A Nanobody Against the Toluene Monooxygenase Ferredoxin

An arginine projected from a loop of the target, offering both a charged tip and a hydrocarbon stem for recognition. The rest of the site comprised nonpolar strand residues and several more loop segments. The target was the ferredoxin subunit of the toluene monooxygenase system from Pseudomonadota, and the binder was a nanobody.

Target sequence: MFTKVCDESEPREGKYEVVAVNRTLMLVVWPSGGRPRAFQGMCPHAREPLADARFDGRTLTCAHHDWEFDSDGGCIKGKRCTLAEYPLKIENGEVLIDTDGVSANYLS

Starting nanobody: EVQLVESGGGVVQPGGSLRLSCAASGFTLSKYIMYWYRQAAGIERELIASIFPKGYKFYVKSVKGRFTISRDNSENTMYLQMNSLRAEDTGLYYCAKDEIPASVISDGGDNDYAYWGQGTLVTVSS

Structure prediction before any mutation:
Amino acid sequence: MFTKVCDESEPREGKYEVVAVNRTLMLVVWPSGGRPRAFQGMCPHAREPLADARFDGRTLTCAHHDWEFDSDGGCIKGKRCTLAEYPLKIENGEVLIDTDGVSANYLS
Amino acid sequence: EVQLVESGGGVVQPGGSLRLSCAASGFTLSKYIMYWYRQAAGIERELIASIFPKGYKFYVKSVKGRFTISRDNSENTMYLQMNSLRAEDTGLYYCAKDEIPASVISDGGDNDYAYWGQGTLVTVSS
Repeated sequence: MFTKVCDESEPREGKYEVVAVNRTLMLVVWPSGGRPRAFQGMCPHAREPLADARFDGRTLTCAHHDWEFDSDGGCIKGKRCTLAEYPLKIENGEVLIDTDGVSANYLS
Repeated sequence: EVQLVESGGGVVQPGGSLRLSCAASGFTLSKYIMYWYRQAAGIERELIASIFPKGYKFYVKSVKGRFTISRDNSENTMYLQMNSLRAEDTGLYYCAKDEIPASVISDGGDNDYAYWGQGTLVTVSS
């Protein structure tokens, strides 16, 4: 089920927003030259938030362990893993995310 | 046995403040992701704030800047300071404990059952 997480005006190119549906923490990431996409908000290495991550418009860097993720959620510094991606659509001025059937990726 | 007891609710005018408490027993509060939820009449329970073991705090946009989540680990108690209250903040406020300790690496964090208190009523009326 798609649920509103923010207004369409809130995500900005080159930045990310921290959002939630119930207890599911997520990042709405808008890479430079890309589109807004929704990724898991928790580090795959540990149950630590990515919400303090640095983002330069291309690479998310985890504040806790300095793991790096590319614009597709792929880990490029750290162990081989990916951030789970949630379906996102923009409809009637709202950003909507569907969390059904997608679980956050964790190592092991 | 895990128990969560909310307190501190009451009736306030718009612009007022309240501080809610969530007294926890049966577990160490600081080892878990802890949440505040609220439920207005006729609406599903909504997450409004969370606090993580290492101190990260998340707020939904409707309360960010007005509400502050905190905890006192020596008292095993979580708090929600609510300032600049509005009529739309009226509702039953719950604290909740995540099912799994934050130190455990698993895929069980989403949509898991949580322990809930009985709630404390906040009424903001002009």

All structures and binding changes came from computational prediction, and none was measured. Residues are numbered sequentially along each chain, without an antibody scheme. Each swap was made in the best design so far, called the incumbent.

Trial 1. I100Y put an aromatic ring in the binder's CDR3, where Ile100 had only grazed target Arg47. Once the swap was in the sequence, predicted affinity was lower. The variant could not be placed reliably, so its contacts offered no explanation, though the ring may have been too bulky.

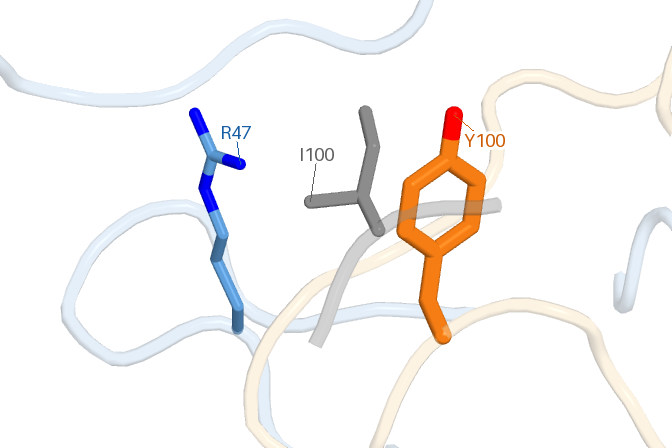
The I100Y swap beside target Arg47, with the old side chain gray, the new one orange and the target residue blue. In every panel, a dashed line is a polar contact in that particular model; a bond that most other predictions lack is treated as absent in the text.

Trial 2. D110N removed the charge from CDR3 residue Asp110, which lay at the edge of contact with target Thr24. Against the incumbent, the computed outcome was flat, and the swap was not kept. Asn110 brushed target Arg23 instead, suggesting a peripheral position whose charge mattered little in this design.

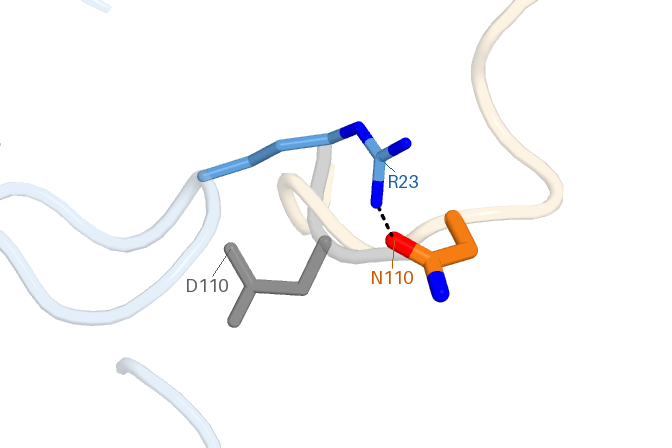
D110N near target Arg23, with the old binder laid onto the new pose.

Trial 3. F52R introduced a cation into CDR2, where Phe52 had rested on target Met42 and Pro49. The swap was expected to lower affinity. No dependable binding geometry emerged, but a flexible, charged side chain was probably a poor cover for these two nonpolar residues.

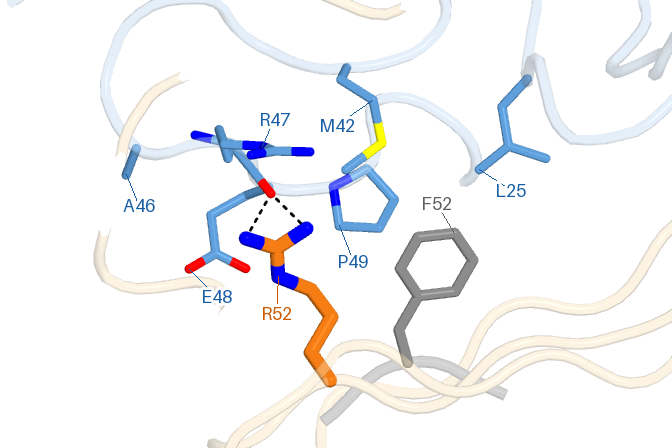
F52R among target Leu25, Met42, Arg47, Glu48 and Pro49.

Trial 4. F52Y added a hydroxyl to the same ring over target Met42 and Pro49. With it, the modelled binder held the target more firmly and became the incumbent. Tyr52 retained both partners, so the contacts did not explain the gain. Unlike arginine, it presumably supplied polarity without sacrificing aromatic packing.

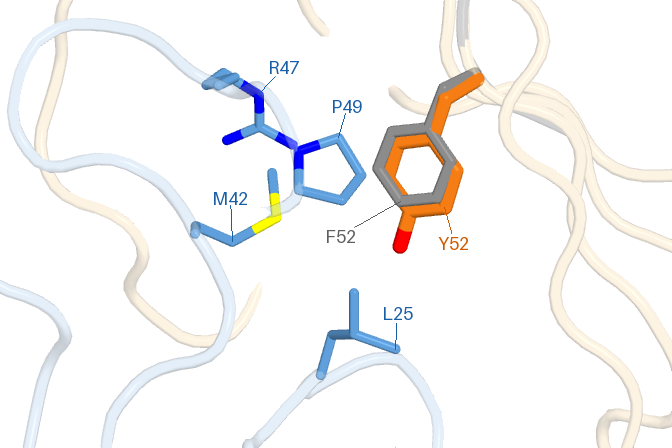
F52Y with target Leu25, Met42, Arg47 and Pro49.

Trial 5. Y56L replaced the CDR2 tyrosine that lay against target Pro49 and Ala51. The variant was predicted to bind less avidly than the incumbent. Its placement was uncertain. Aromatic faces often stack well on proline, and a branched leucine, although hydrophobic, may have failed to reproduce that fit.

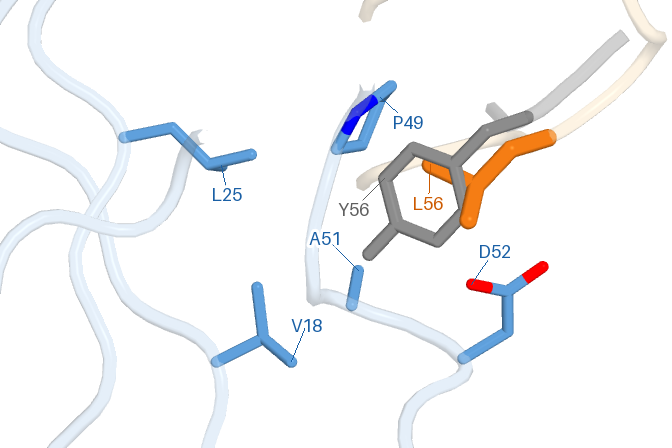
Y56L with target Val18, Leu25, Pro49, Ala51 and Asp52.

Trial 6. F58I shortened CDR2 residue Phe58, whose ring covered Val18, Val19, Ala20 and Leu25 on the target's strands. In the prediction, the swap appeared severely detrimental to binding. The new contacts could not be assigned with confidence, but isoleucine probably lacked the reach and breadth to span this patch.

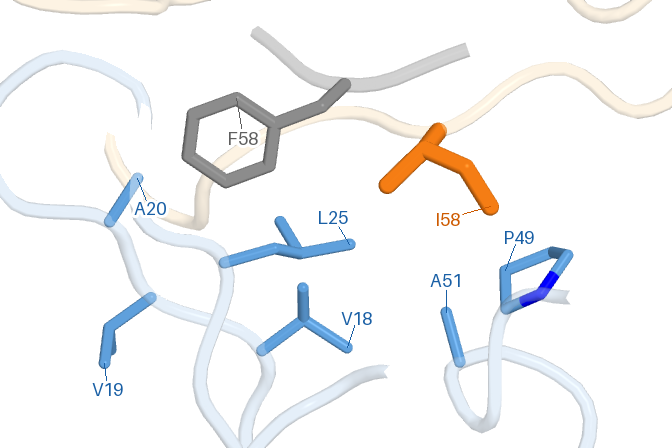
F58I facing target Val18, Val19, Ala20 and Leu25.

Trial 7. Y56E placed a carboxylate where the binder's Tyr56 met target Pro49 and Ala51. With glutamate in the sequence, predicted affinity was far lower. No trustworthy pose resulted. Leucine and glutamate both removed the ring, and the steeper loss here plausibly reflected the added cost of bringing a charge against nonpolar surface.

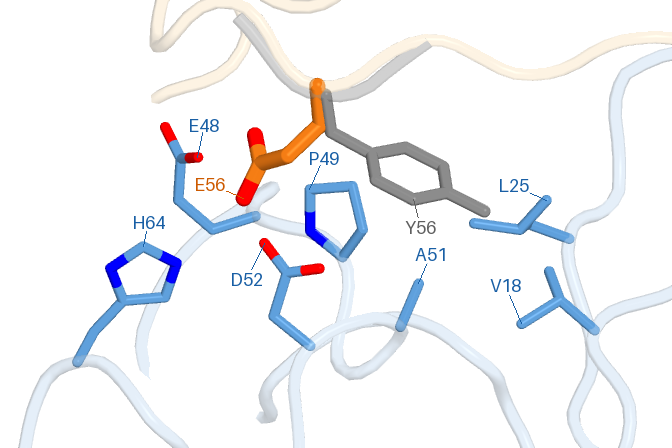
Y56E laid onto the earlier design's pose, near target Glu48, Pro49, Ala51 and Asp52.

Trial 8. N111D gave a negative charge to CDR3 residue Asn111, which made only glancing contact with target Arg23. Computed binding was about level with the incumbent's, and asparagine stayed. Asp111 formed a backbone hydrogen bond to Arg23 but no salt bridge, which may be why the charge brought no benefit.

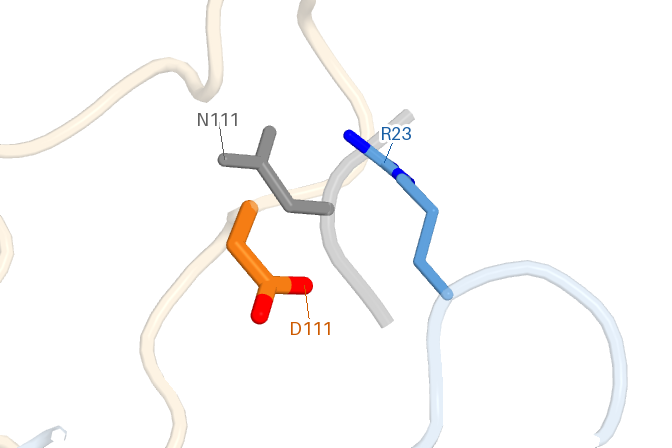
N111D beside target Arg23.

Trial 9. D112G removed the side chain of CDR3 residue Asp112, which had no persistent contact with the target. The swap was expected to raise affinity and was carried forward. The binder shifted its pose, and Gly112 made a backbone hydrogen bond to target Arg23. The binder's Ile105 also gained packing against target His45, and its Asp110 a hydrogen bond to target Tyr106. Glycine's conformational freedom probably let the loop settle into a closer fit.

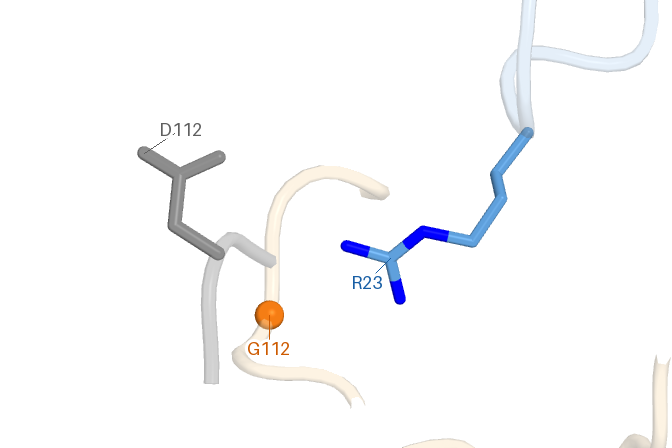
D112G near target Arg23, with the old binder laid onto the new pose.

Trial 10. F58I was repeated in the design containing Gly112, again removing the ring from target Val18, Val19, Ala20 and Leu25. The modelled binder held the target much less firmly. Once more it found no reliable orientation, implying that the added CDR3 contacts could not compensate for weaker CDR2 packing.

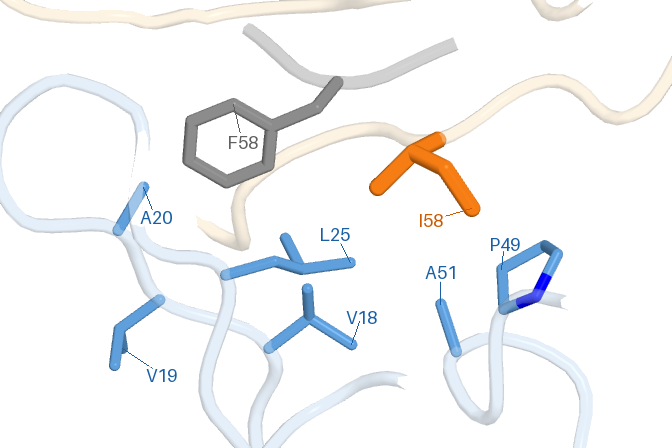
F58I with target Val18, Val19, Ala20, Leu25, Pro49 and Ala51.

Trial 11. Y35E put an acid in CDR1, where Tyr35 had leaned on target Arg23. The variant was predicted to bind far less avidly than the incumbent. Its geometry remained unresolved. Although glutamate complemented the arginine's charge, it probably could not replace the broad packing surface of a ring.

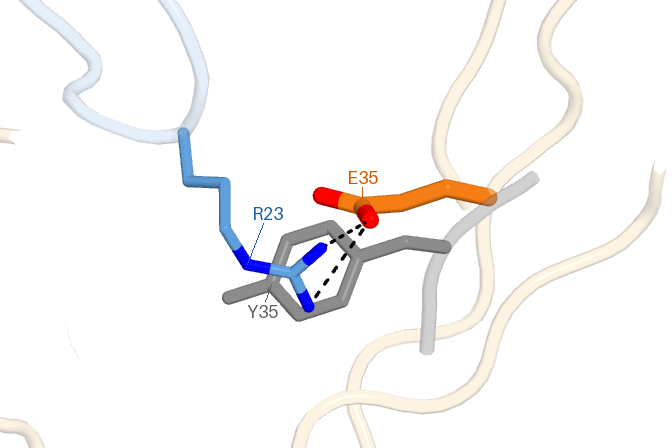
Y35E beside target Arg23.

Trial 12. Y113W enlarged CDR3 residue Tyr113, which scarcely reached target Arg23. The swap appeared inconsequential for predicted binding and was set aside. Trp113 remained just as marginal a contact, while the binder's Ile105 lost its packing on target His45. The larger ring apparently found nothing more to cover.

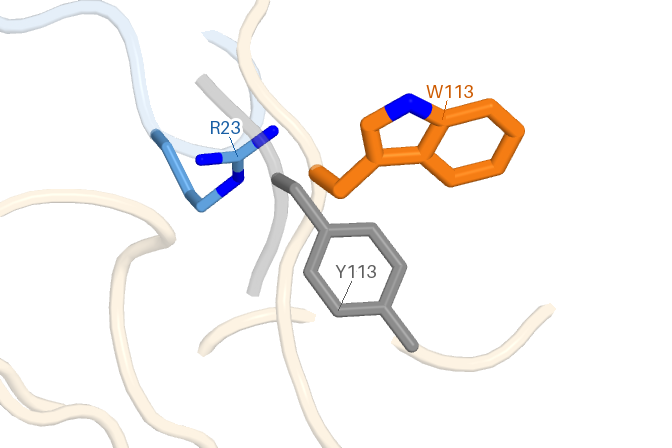
Y113W beside target Arg23.

Trial 13. Y113D exchanged the same tyrosine, on the fringe of target Arg23, for a small acid. Once aspartate was in place, predicted affinity was higher, and the variant became the incumbent. Asp113 still only skimmed Arg23. Elsewhere, binder Leu47 and Ile105 lost their packing on target Asn22 and His45, respectively, and binder Asp98 lost its salt bridge to target Arg47. The contacts therefore did not account for the gain. Longer-range attraction to Arg23, which neither neutral ring could match, was one possibility.

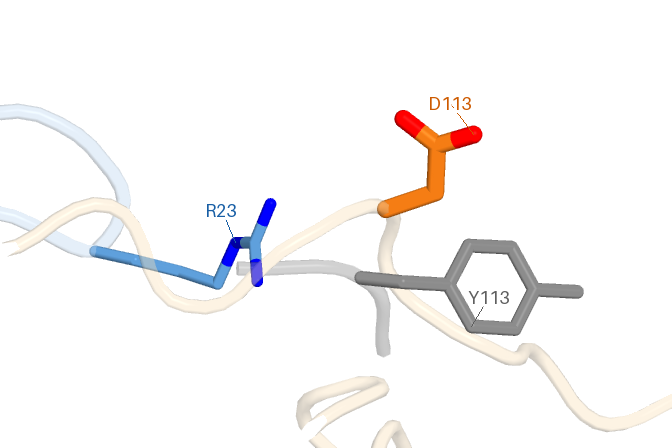
Y113D beside target Arg23.

Trial 14. G108Y added a large side chain to CDR3 residue Gly108, which was hydrogen bonded backbone to backbone with target Ala104. Compared with the incumbent, the computed outcome was negative for binding. Tyr108 lay against target Ser103, and binder Asp107 gained a salt bridge to target Arg47, but the bond to Ala104 was gone. The close main-chain approach allowed by glycine was apparently worth more than these additions.

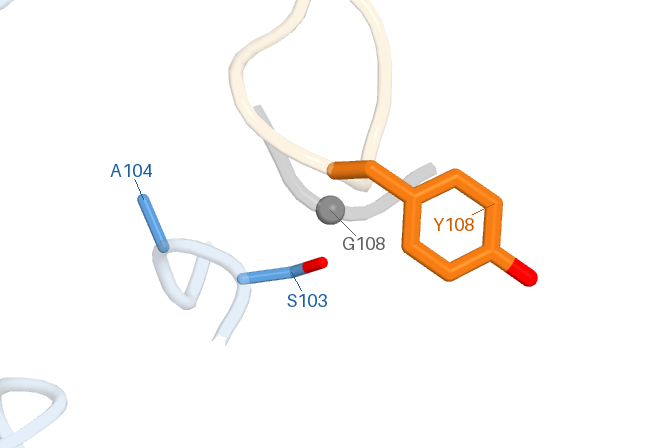
G108Y with target Ser103 and Ala104.

Trial 15. N111Y put a longer, aromatic side chain in place of the binder's Asn111, which lightly touched target Arg23. The swap was expected to raise affinity and was kept. Tyr111 hydrogen bonded to target Tyr106, and binder Asp107 gained a hydrogen bond to that residue's backbone. Tyrosine probably bridged a distance that asparagine and aspartate were too short to cross.

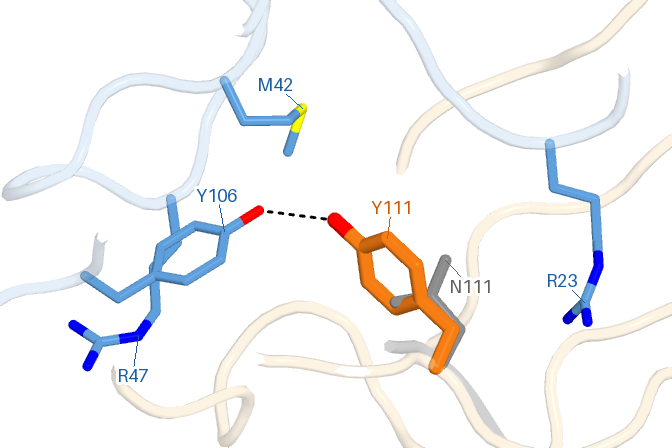
N111Y among target Arg23, Met42, Arg47 and Tyr106.

Trial 16. Y35E was repeated alongside the altered CDR3, with the binder's Tyr35 still resting on target Arg23. With this swap, the modelled binder held the target far less firmly. Glu35 packed against Arg23 and formed a salt bridge with it, and in a shifted pose binder Tyr37 and Tyr111 also engaged that arginine. However, binder Ile105, Asp107 and Gly108 lost their hydrogen bonds to target Arg47, Tyr106 and Ala104, respectively. Gathering around one charge seemed to have pulled CDR3 away from its other partners.

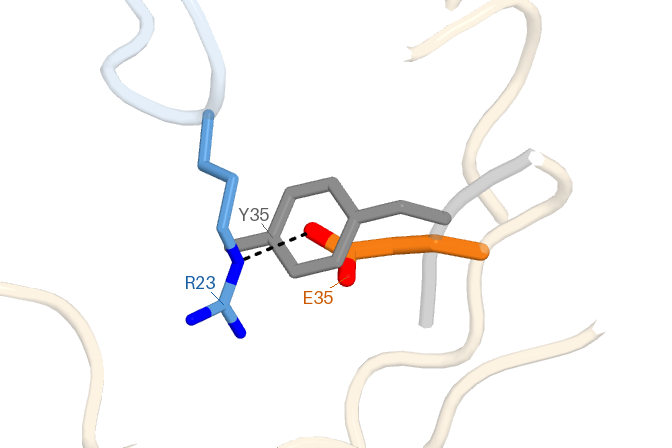
Y35E with target Arg23.

The best design was the incumbent from trial 15, carrying F52Y, N111Y, D112G and Y113D. It was predicted to bind far better than the start, and its interface was modelled with confidence.

Final nanobody: EVQLVESGGGVVQPGGSLRLSCAASGFTLSKYIMYWYRQAAGIERELIASIYPKGYKFYVKSVKGRFTISRDNSENTMYLQMNSLRAEDTGLYYCAKDEIPASVISDGGDYGDAYWGQGTLVTVSS

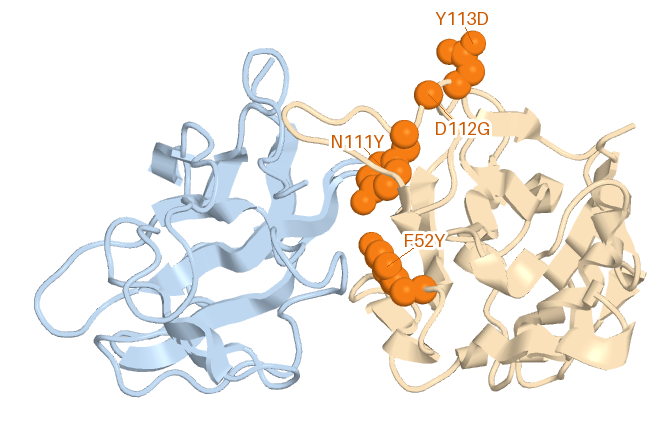
The whole final complex, with the target pale blue, the binder pale orange and the side chains that differ from the start as orange spheres.

The predictions favored an aromatic CDR2 over the target's nonpolar surface: Tyr52 on Leu25, Met42 and Pro49, Tyr56 on Pro49 and Ala51, and Phe58 across Val18, Val19, Ala20 and Leu25. In the final model, binder Lys54 also lay against target Glu48, and binder Lys61 paired with target Asp7 and Glu10, though neither lysine was varied.

Target Arg23 was best met by a combination of binder groups, with packing from Tyr35 and Ala114, a salt bridge from Asp98 and a backbone hydrogen bond from Gly112. Within CDR3, the predictions preferred glycine at 108 and 112, a tyrosine at 111 able to reach target Tyr106, and a small acid over a ring at 113. Binder Ile105 and Asp107 added further contacts to Tyr106.

The predictions disfavored aliphatic or charged replacements for the CDR2 rings, tyrosine at binder positions 100 and 108, and glutamate at 35. They also argued against accepting a new salt bridge at the price of the backbone hydrogen bonds between CDR3 and the target.